An exposed strand edge poses an awkward chemical problem: its backbone amides and carbonyls are already satisfied by water, and a binder has to offer them something better while accommodating the greasy and charged side chains nearby. The site here was such an edge, flanked by loops, on the bacterial enzyme UDP-3-O-(3-hydroxymyristoyl)glucosamine N-acyltransferase. All structures and binding outcomes below were estimated by computation, and none was measured.

The target sequence was: MPQVGIAVLEDDVEIGSNSCVDRATTGRTVVGRGTKLDNMVQVGHNVRIGAHCVISGHTGIAGSCTIGNGVAIGGFVGIGDHLKVGDGARIGGKAGITRDVPAGATVFGTPAIDIKESFRLFAALRKLPELLRRVSLLEKKMGSGDNQE

The starting design, a 70-residue minibinder, was: GRRKIVKLSVREKEDGRLSVTLKFVNSKRIDRFEFGSEKTARRYLRKQYGVVDIKEALESGKSVYIEIDQ

The predicted pose of the binder on its target:
């Protein structure tokens, strides 16, 4: 079967080692002017990346995403398919993007911390629903205000 | 893997952009690109396919058979 889609790389695009720009199934996969992809970046089929973005290594962009202009993306980021990342957004390393990112927004995933502290935090997180219930009960017993705002 | 033979076609469009086609011999695979400039095309093709030079195809306007790393 002949392939009909193309990959378009605009001027001043830099692409690191072992990075891939998948051609579209039909139409175009586009990397805009002055955008720099570090090593080991995967650009999925029919992705459109705007001008002057910086995308750090080991980041993958699933198919049919639209990335705006001037976007900065950290390393080891995963962007789910059919998502929009607005102009000027900044995405912290290791973030898992599963919803659109508004223009100018800065979003971040879970940063690395000491392993013992991490275990403590995850254990507490599992108890959070019960903690919220207990706090609600305590607030009722203390009679704090009949109108809560 | 093995080195492969492709039919390389390069055409400069009126706005200075380059249209590049790599048609793989003994296969139905065709890789198509559009580049904003010759500099960008050379960099990408060298890095991704091991293409050393596109000058003959660009200047002649005719397809050229070349060996690539794929």
């Amino acid at each position: 079967m002949p392939q009909v889609g193309i990959a378009v790389l605009e001027d001043d695009v830099e692409i690191g080692s072992n990075s891939c720009v998948d051609r579209a199934t039909t139409g175009r996969t586009v990397v805009g002017r002055g955008t720099k992809l570090d090593n080991m970046v995967q650009v999925g089929h029919n992705v459109r990346i705007g001008a002057h973005c910086v995308i750090s290594g080991h980041t993958g962009i699933a198919g049919s995403c639209t990335i705006g202009n001037g976007v900065a993306i950290g390393g080891f980021v995963g962007i789910g398919d059919h998502l929009k990342v607005g102009d000027g957004a900044r995405i912290g390393g290791k973030a898992g993007i599963t919803r659109d990112v508004p223009a100018g927004a800065t979003v971040f995933g879970t940063p690395a911390i000491d392993i013992k502290e991490s275990f403590r935090l995850f254990a507490a997180l599992r108890k959070l629903p019960e903690l919220l219930r207990r706090v609600s009960l305590l607030e009722k017993k203390m009679g704090s205000g009949d109108n809560q705002e | 893997g093995r080195r492969k033979i492709v039919k390389l076609s390069v055409r400069e469009k009126e706005d200075g952009r380059l249209s590049v086609t790599l048609k793989f011999v003994n296969s139905k695979r065709i890789d198509r690109f559009e580049f904003g400039s010759e500099k960008t095309a050379r960099r990408y093709l060298r890095k991704q396919y091991g293409v050393v030079d596109i000058k003959e195809a660009l200047e002649s306007g005719k397809s050229v058979y070349i060996e690539i790393d794929q």

In the starting model, the binder's third strand and the loop after it ran along target residues I6 to L9, pairing backbone to backbone with A7 and L9. The binder's first helix lay against target L9, I15 and G16. Salt bridges joined binder R17 to target E10, binder D31 to target R23, and binder E34 to target R28. Each trial made replacements in the best design so far, the incumbent, and was compared with it.

After F33K+G36K+T40K, predicted binding of the target deteriorated. F33, on the pairing strand, had rested against target A7, G36 in the next loop had made a backbone hydrogen bond with target L9, and T40 in the first helix had grazed target L9 to V13. The variant could not be placed reliably on the target. Lysines might seem suited to the acidic target stretch of E10, D11 and D12, but these long, charged side chains may have crowded a close approach. No single one could be blamed.

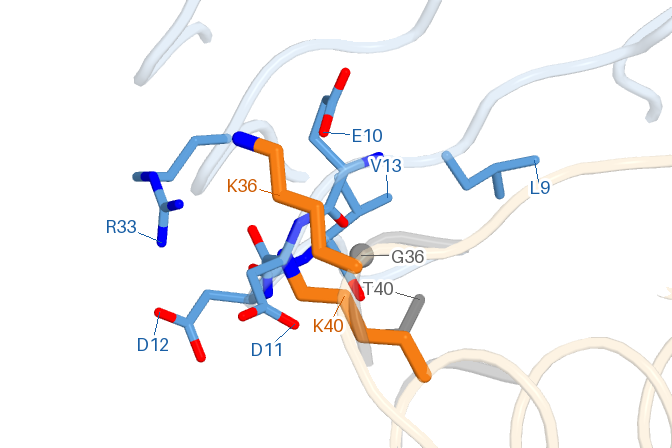
T40K and G36K, with the variant laid onto the earlier design's pose, are shown near target L9 to V13 and R33, with old side chains gray, new ones orange and target residues blue. In every panel, a dashed line is a polar contact in that particular model; the discussion ignores those that don't recur across predictions.

With F33N+E34Q, computed binding weakened relative to the incumbent. E34 had paired its backbone with target A7 and L9, leaned on target V8 and formed the salt bridge to target R28. Glutamine kept its shape but removed the charge, while asparagine removed the ring next door. Either loss could explain why no dependable complex emerged.

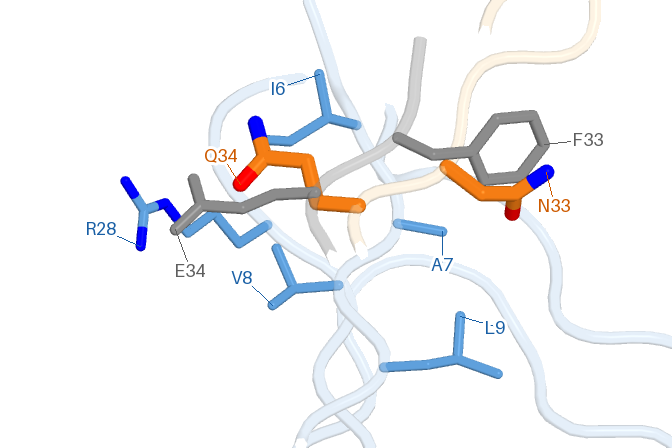
E34Q and F33N are shown with target I6 to L9 and R28.

The R17E+R43K+K47V variant was predicted to bind less strongly, and its position on the target was uncertain. On the second strand, R17E put an acid where the salt bridge to target E10 had been. In the helix, R43 had only brushed target V13 and E14, but K47 had hydrogen-bonded to the backbone of target I15 and lain against G16. Valine's side chain cannot donate that bond, so both repulsion and lost bonding were plausible causes.

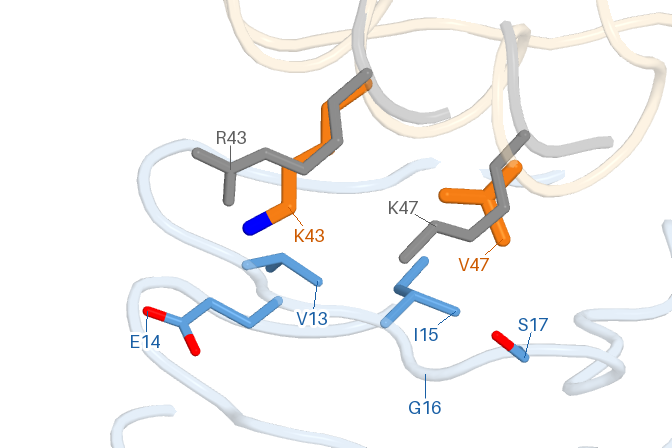
K47V and R43K are shown beside target V13 to S17.

E34Y was worth a look because it impaired predicted binding by itself. Tyrosine could in principle have kept the backbone pairing with target A7 and L9, yet no trustworthy arrangement was found. That pointed to the side chain: the acid facing target R28 was gone, and a bulky ring may have fitted poorly beside target V8.

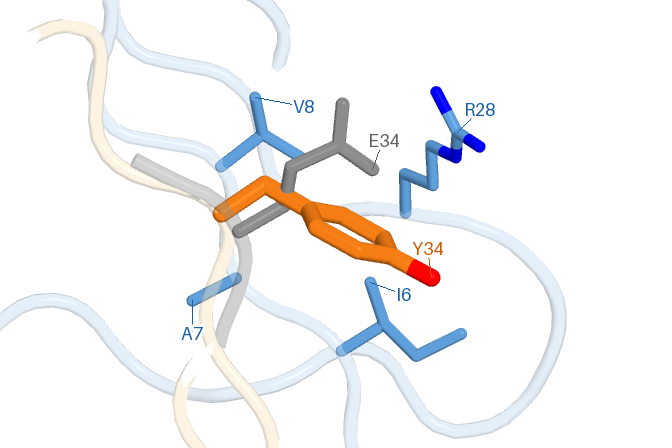
E34Y is shown with target I6, A7, V8 and R28.

For K28D, the model expected binding to hold. This loop lysine had just skimmed target P2, and the aspartate made no lasting contact. Even a charge reversal seemed to matter little this far out on the rim. With no clear gain, the starting design remained the incumbent.

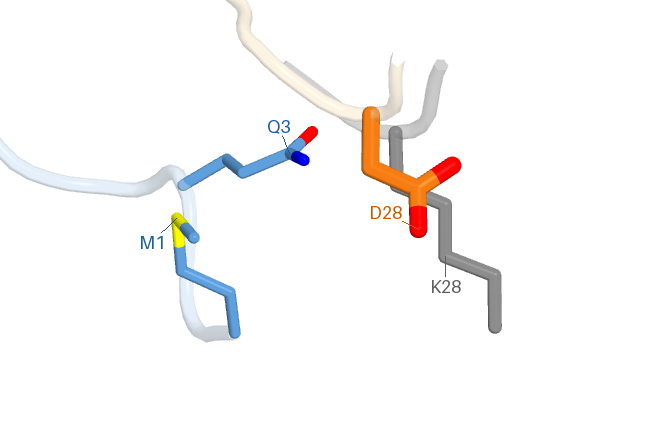
K28D is shown near target M1 and Q3.

Modelled binding deteriorated after R32Y+S37H+Q48K. R32, on the pairing strand, had hydrogen-bonded to the backbone of target Q3, covered I6 and paired with A7. S37 in the loop had bonded to target D11 through both backbone and side chain, and Q48 in the helix had reached the backbone of target S19. The variant found no convincing placement, and with polar contacts altered in such separate places, the cause could not be narrowed down.

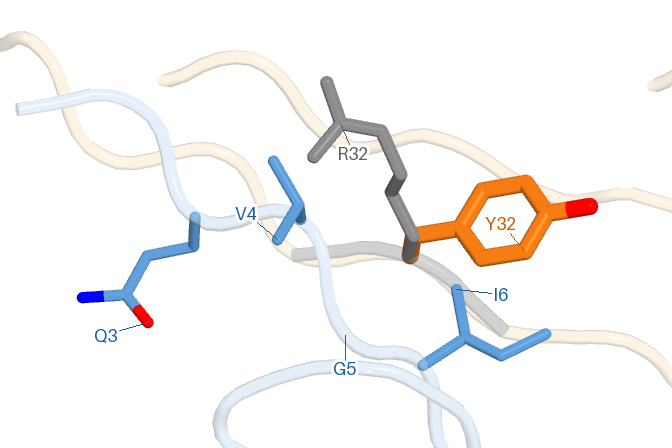
R32Y, with the variant laid onto the earlier design's pose, is shown beside target Q3 to I6.

Y44G left computed binding weaker than the incumbent's. The tyrosine had extended from the first helix onto target L9 and I15, shielding these nonpolar side chains from water. Without it, the complex could not be modelled with confidence. Glycine offers no such cover and also tends to destabilize helices, so the loss may have involved both the interface and the binder's fold.

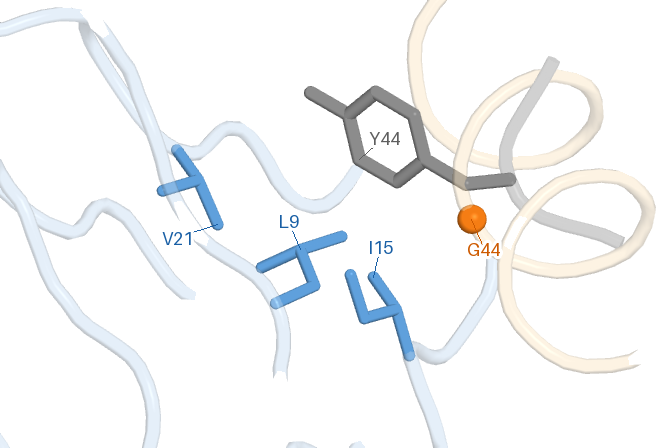
Y44G is shown with target L9, I15 and V21.

The F33T+E34A+Y44R variant was expected to bind less strongly and had no well-defined position on the target. It gave up the ring against target A7 and the acid facing target R28, and put a charge where tyrosine had covered target L9 and I15. The result agreed with the earlier single replacements at 34 and 44, but said little about threonine at 33.

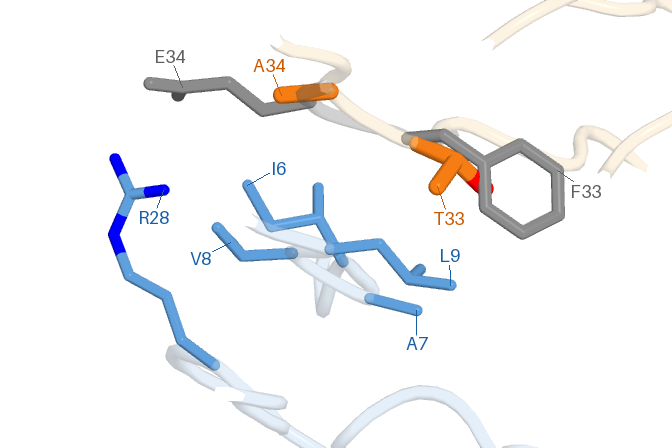
E34A and F33T, with the variant laid onto the earlier design's pose, are shown with target I6 to L9 and R28.

F35L deserved attention because it lowered predicted binding. F35, at the end of the pairing strand, had pressed against target L9. Leucine is also hydrophobic, yet it yielded no credible complex. Greasiness alone was apparently insufficient, and the reach and flat face of the ring may have been needed to fill the space.

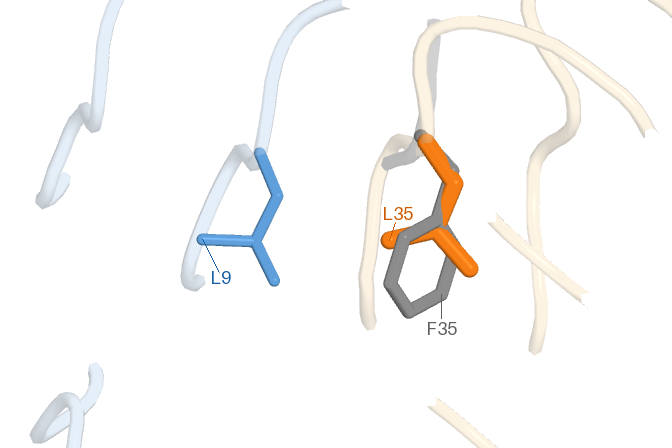
F35L is shown beside target L9.

For S37Q, the model expected binding to fall, and it could not settle on a placement. Serine had engaged target D11 with its backbone and its short hydroxyl side chain. Glutamine can also donate hydrogen bonds, but its donor sits much farther from the main chain and probably could not reproduce that compact geometry.

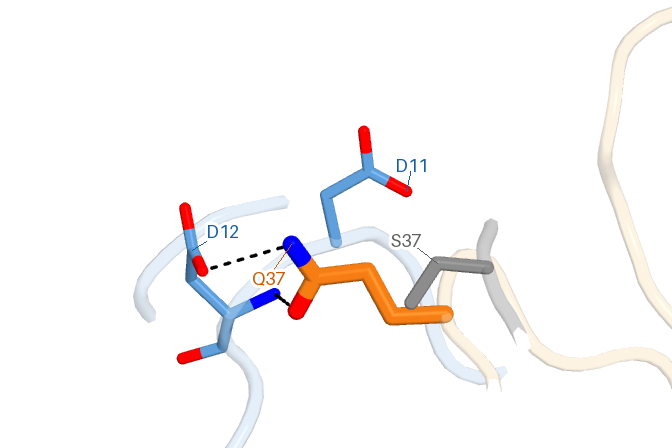
S37Q is shown with target D11 and D12.

Predicted binding improved after G36A+Q48H. A36 kept the backbone bond to target L9 and added contact with target E10 and D11. H48 left target S19 for target I15, resting against it and hydrogen-bonding to its backbone. Elsewhere, the backbone of binder I30 gained a bond to target R23, and binder T40 gained one to target D11, while S37 lost its backbone bond to D11. A methyl group and a compact polar ring seemed to give a snugger fit, though their shares could not be separated. This variant became the incumbent.

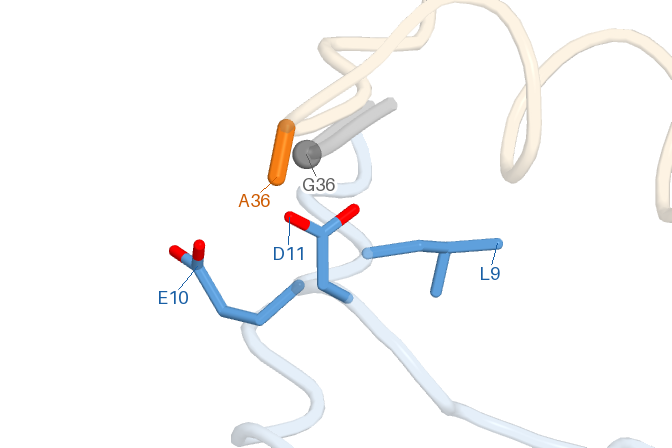
G36A is shown with target L9, E10 and D11.

With F33Y+R43K+K47L, computed binding slipped below the new incumbent's. Y33 still met target A7, and K43 even gained a salt bridge to target E14. However, L47 lost the lysine's bond to the target I15 backbone and only brushed I15 to S17. H48 also lost its hold on I15, and binder I30 its bond to target R23. The new salt bridge evidently did not compensate. Lysine's donor at 47 may have helped seat the helix, although it was never removed alone.

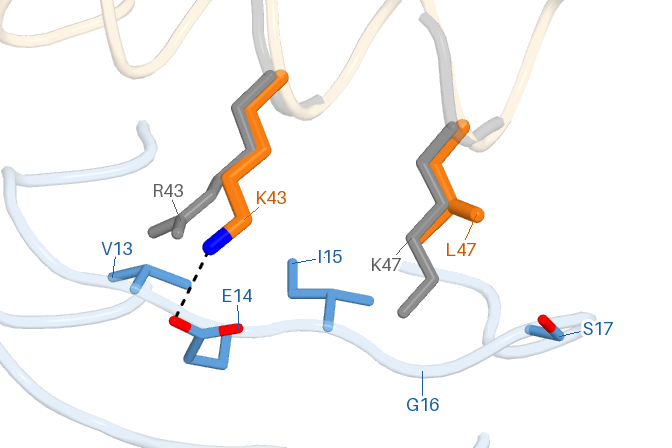
K47L and R43K are shown beside target V13 to S17.

The D31K+F33L+H48Y variant was predicted to bind far less strongly, with no reliable placement. D31, on the pairing strand, by now only grazed target R23, but lysine brought like charges together there. Leucine removed the ring against target A7, and tyrosine may have been too long to take over histidine's contacts with target I15. Any of these could have contributed.

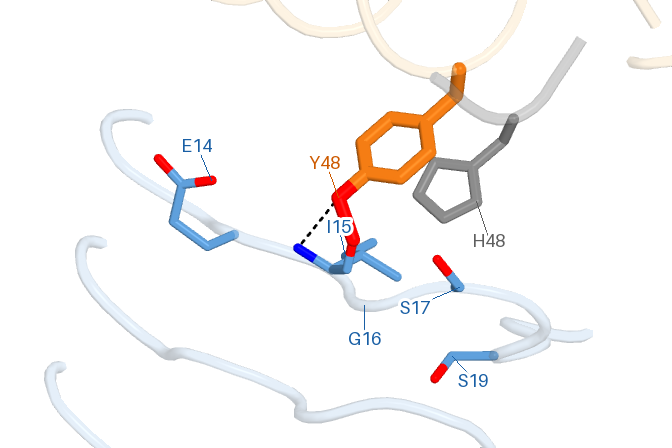
H48Y is shown with target E14 to S17 and S19.

D31E merited a look because it greatly improved predicted binding. Glutamate kept the negative charge and added one methylene, yet it touched target R23 as lightly as aspartate had. The visible gain was next door, where binder R32 now lay against R23. Glutamate suits strands better than aspartate does and may have steadied this segment, but the contacts did not account for so large an effect. The replacement was carried forward.

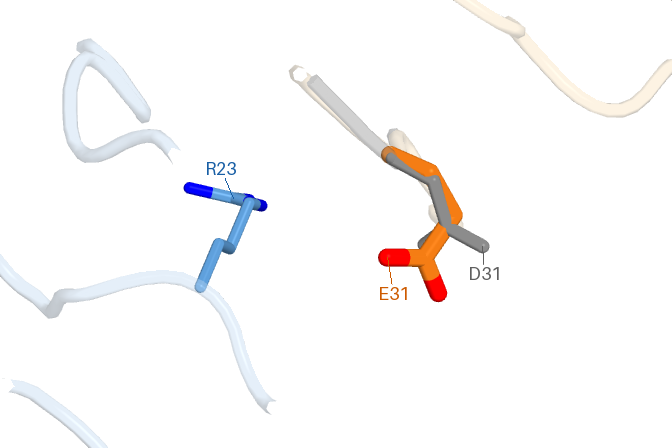
D31E is shown beside target R23.

For K4Y+V52K+S63P, the model expected binding to rise. Position 4 lay in the first strand and positions 52 and 63 in loops, and none made steady contact with the target before or after. An effect on the binder's own fold was possible, but the interface offered no explanation. All three replacements passed into the incumbent.

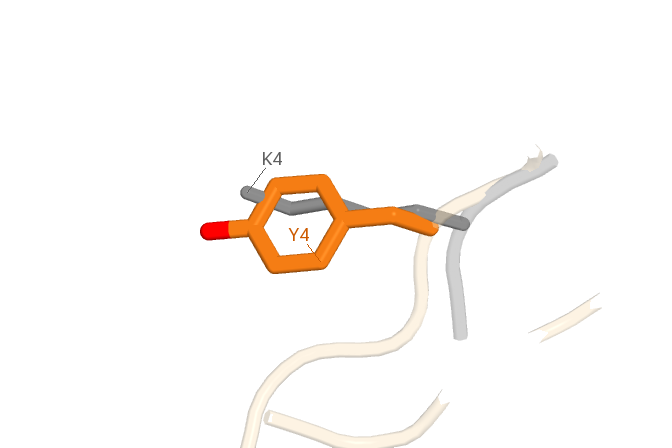
K4Y is shown, with no target residue close enough to be drawn.

Modelled binding deteriorated sharply after S37E, and the complex became uncertain. Serine's hydroxyl had still been bonded to target D11. Glutamate replaced that donor with a negative charge facing another acid. Because neutral glutamine had also fared poorly, length was probably part of the problem, with repulsion adding to it.

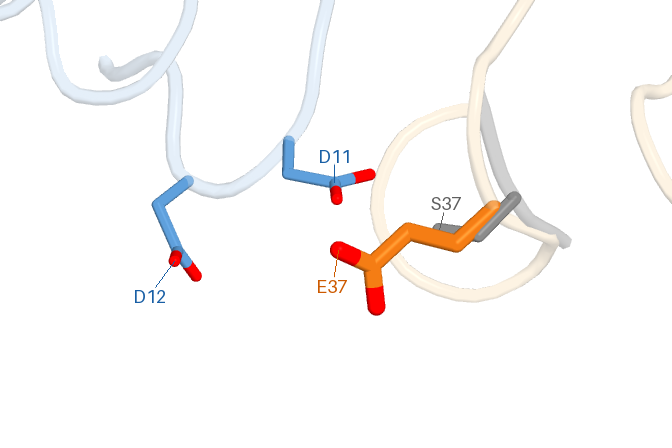
S37E is shown with target D11 and D12.

With A36Y+H48N, computed binding fell far below the incumbent's, and no dependable placement remained. A36 had sat close against target E10 and D11 while bonding to the L9 backbone, so a tyrosine there may have forced the strands apart. Asparagine could still form hydrogen bonds, but lacked the ring that H48 had laid against target I15. The two effects could not be separated.

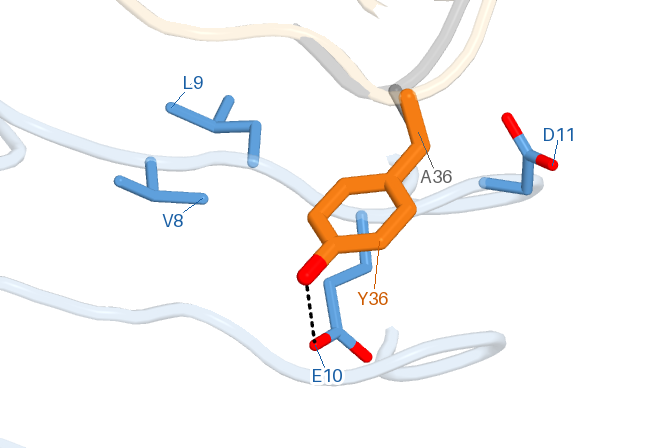
A36Y is shown with target V8 to D11.

The S19D+I30V+E59D variant was predicted to bind about as strongly as the incumbent. Binder positions 19, in the second strand, and 59, in the second helix, stayed clear of the target. V30 kept isoleucine's bond to target R23, as was reasonable for a bond made by the backbone. These replacements were not kept.

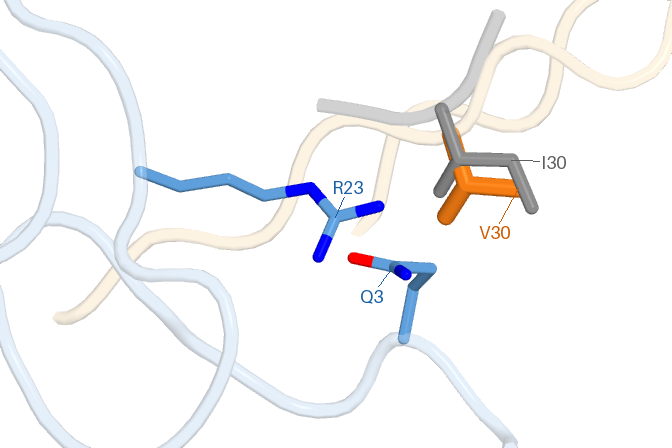
I30V is shown near target Q3 and R23.

The best design overall therefore carried K4Y+D31E+G36A+Q48H+V52K+S63P. It had a confidently modelled interface and was predicted to bind far better than the starting design.

Its sequence was: GRRYIVKLSVREKEDGRLSVTLKFVNSKRIERFEFASEKTARRYLRKHYGVKDIKEALESGKPVYIEIDQ

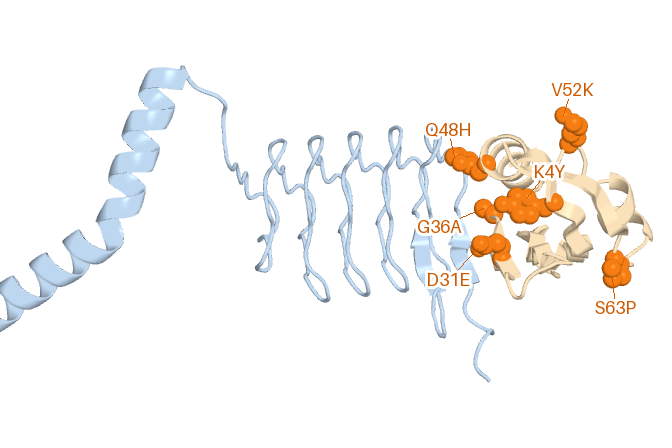
The whole final complex is shown with the target pale blue, the binder pale orange and the side chains that differ from the start as orange spheres.

Taken together, the predictions favored a binder that paired its backbone with target A7 and L9 through positions 32, 34 and 36, and covered target L9 and I15 with the aromatic rings of F35 and Y44. Glutamate was preferred at 31, near target R23, and at 34, although the salt bridge from E34 to target R28 was absent from the final model. Beside target D11, the short hydroxyl of S37 was favored, joined by that of T40.

Support for other positions came only from combined replacements. It suggested arginine at 17 facing target E10, arginine at 32 along target Q3 to I6, a ring at 33 against target A7, a small alanine at 36, and K47 and H48 bonding to the target I15 backbone.

The predictions argued against long or acidic side chains at 37, trimming the rings at 35 or 44, and tyrosine at 34. More tentatively, they disfavored bulk at 36, purely nonpolar side chains at 47, and like charges facing the target from 17 or 31.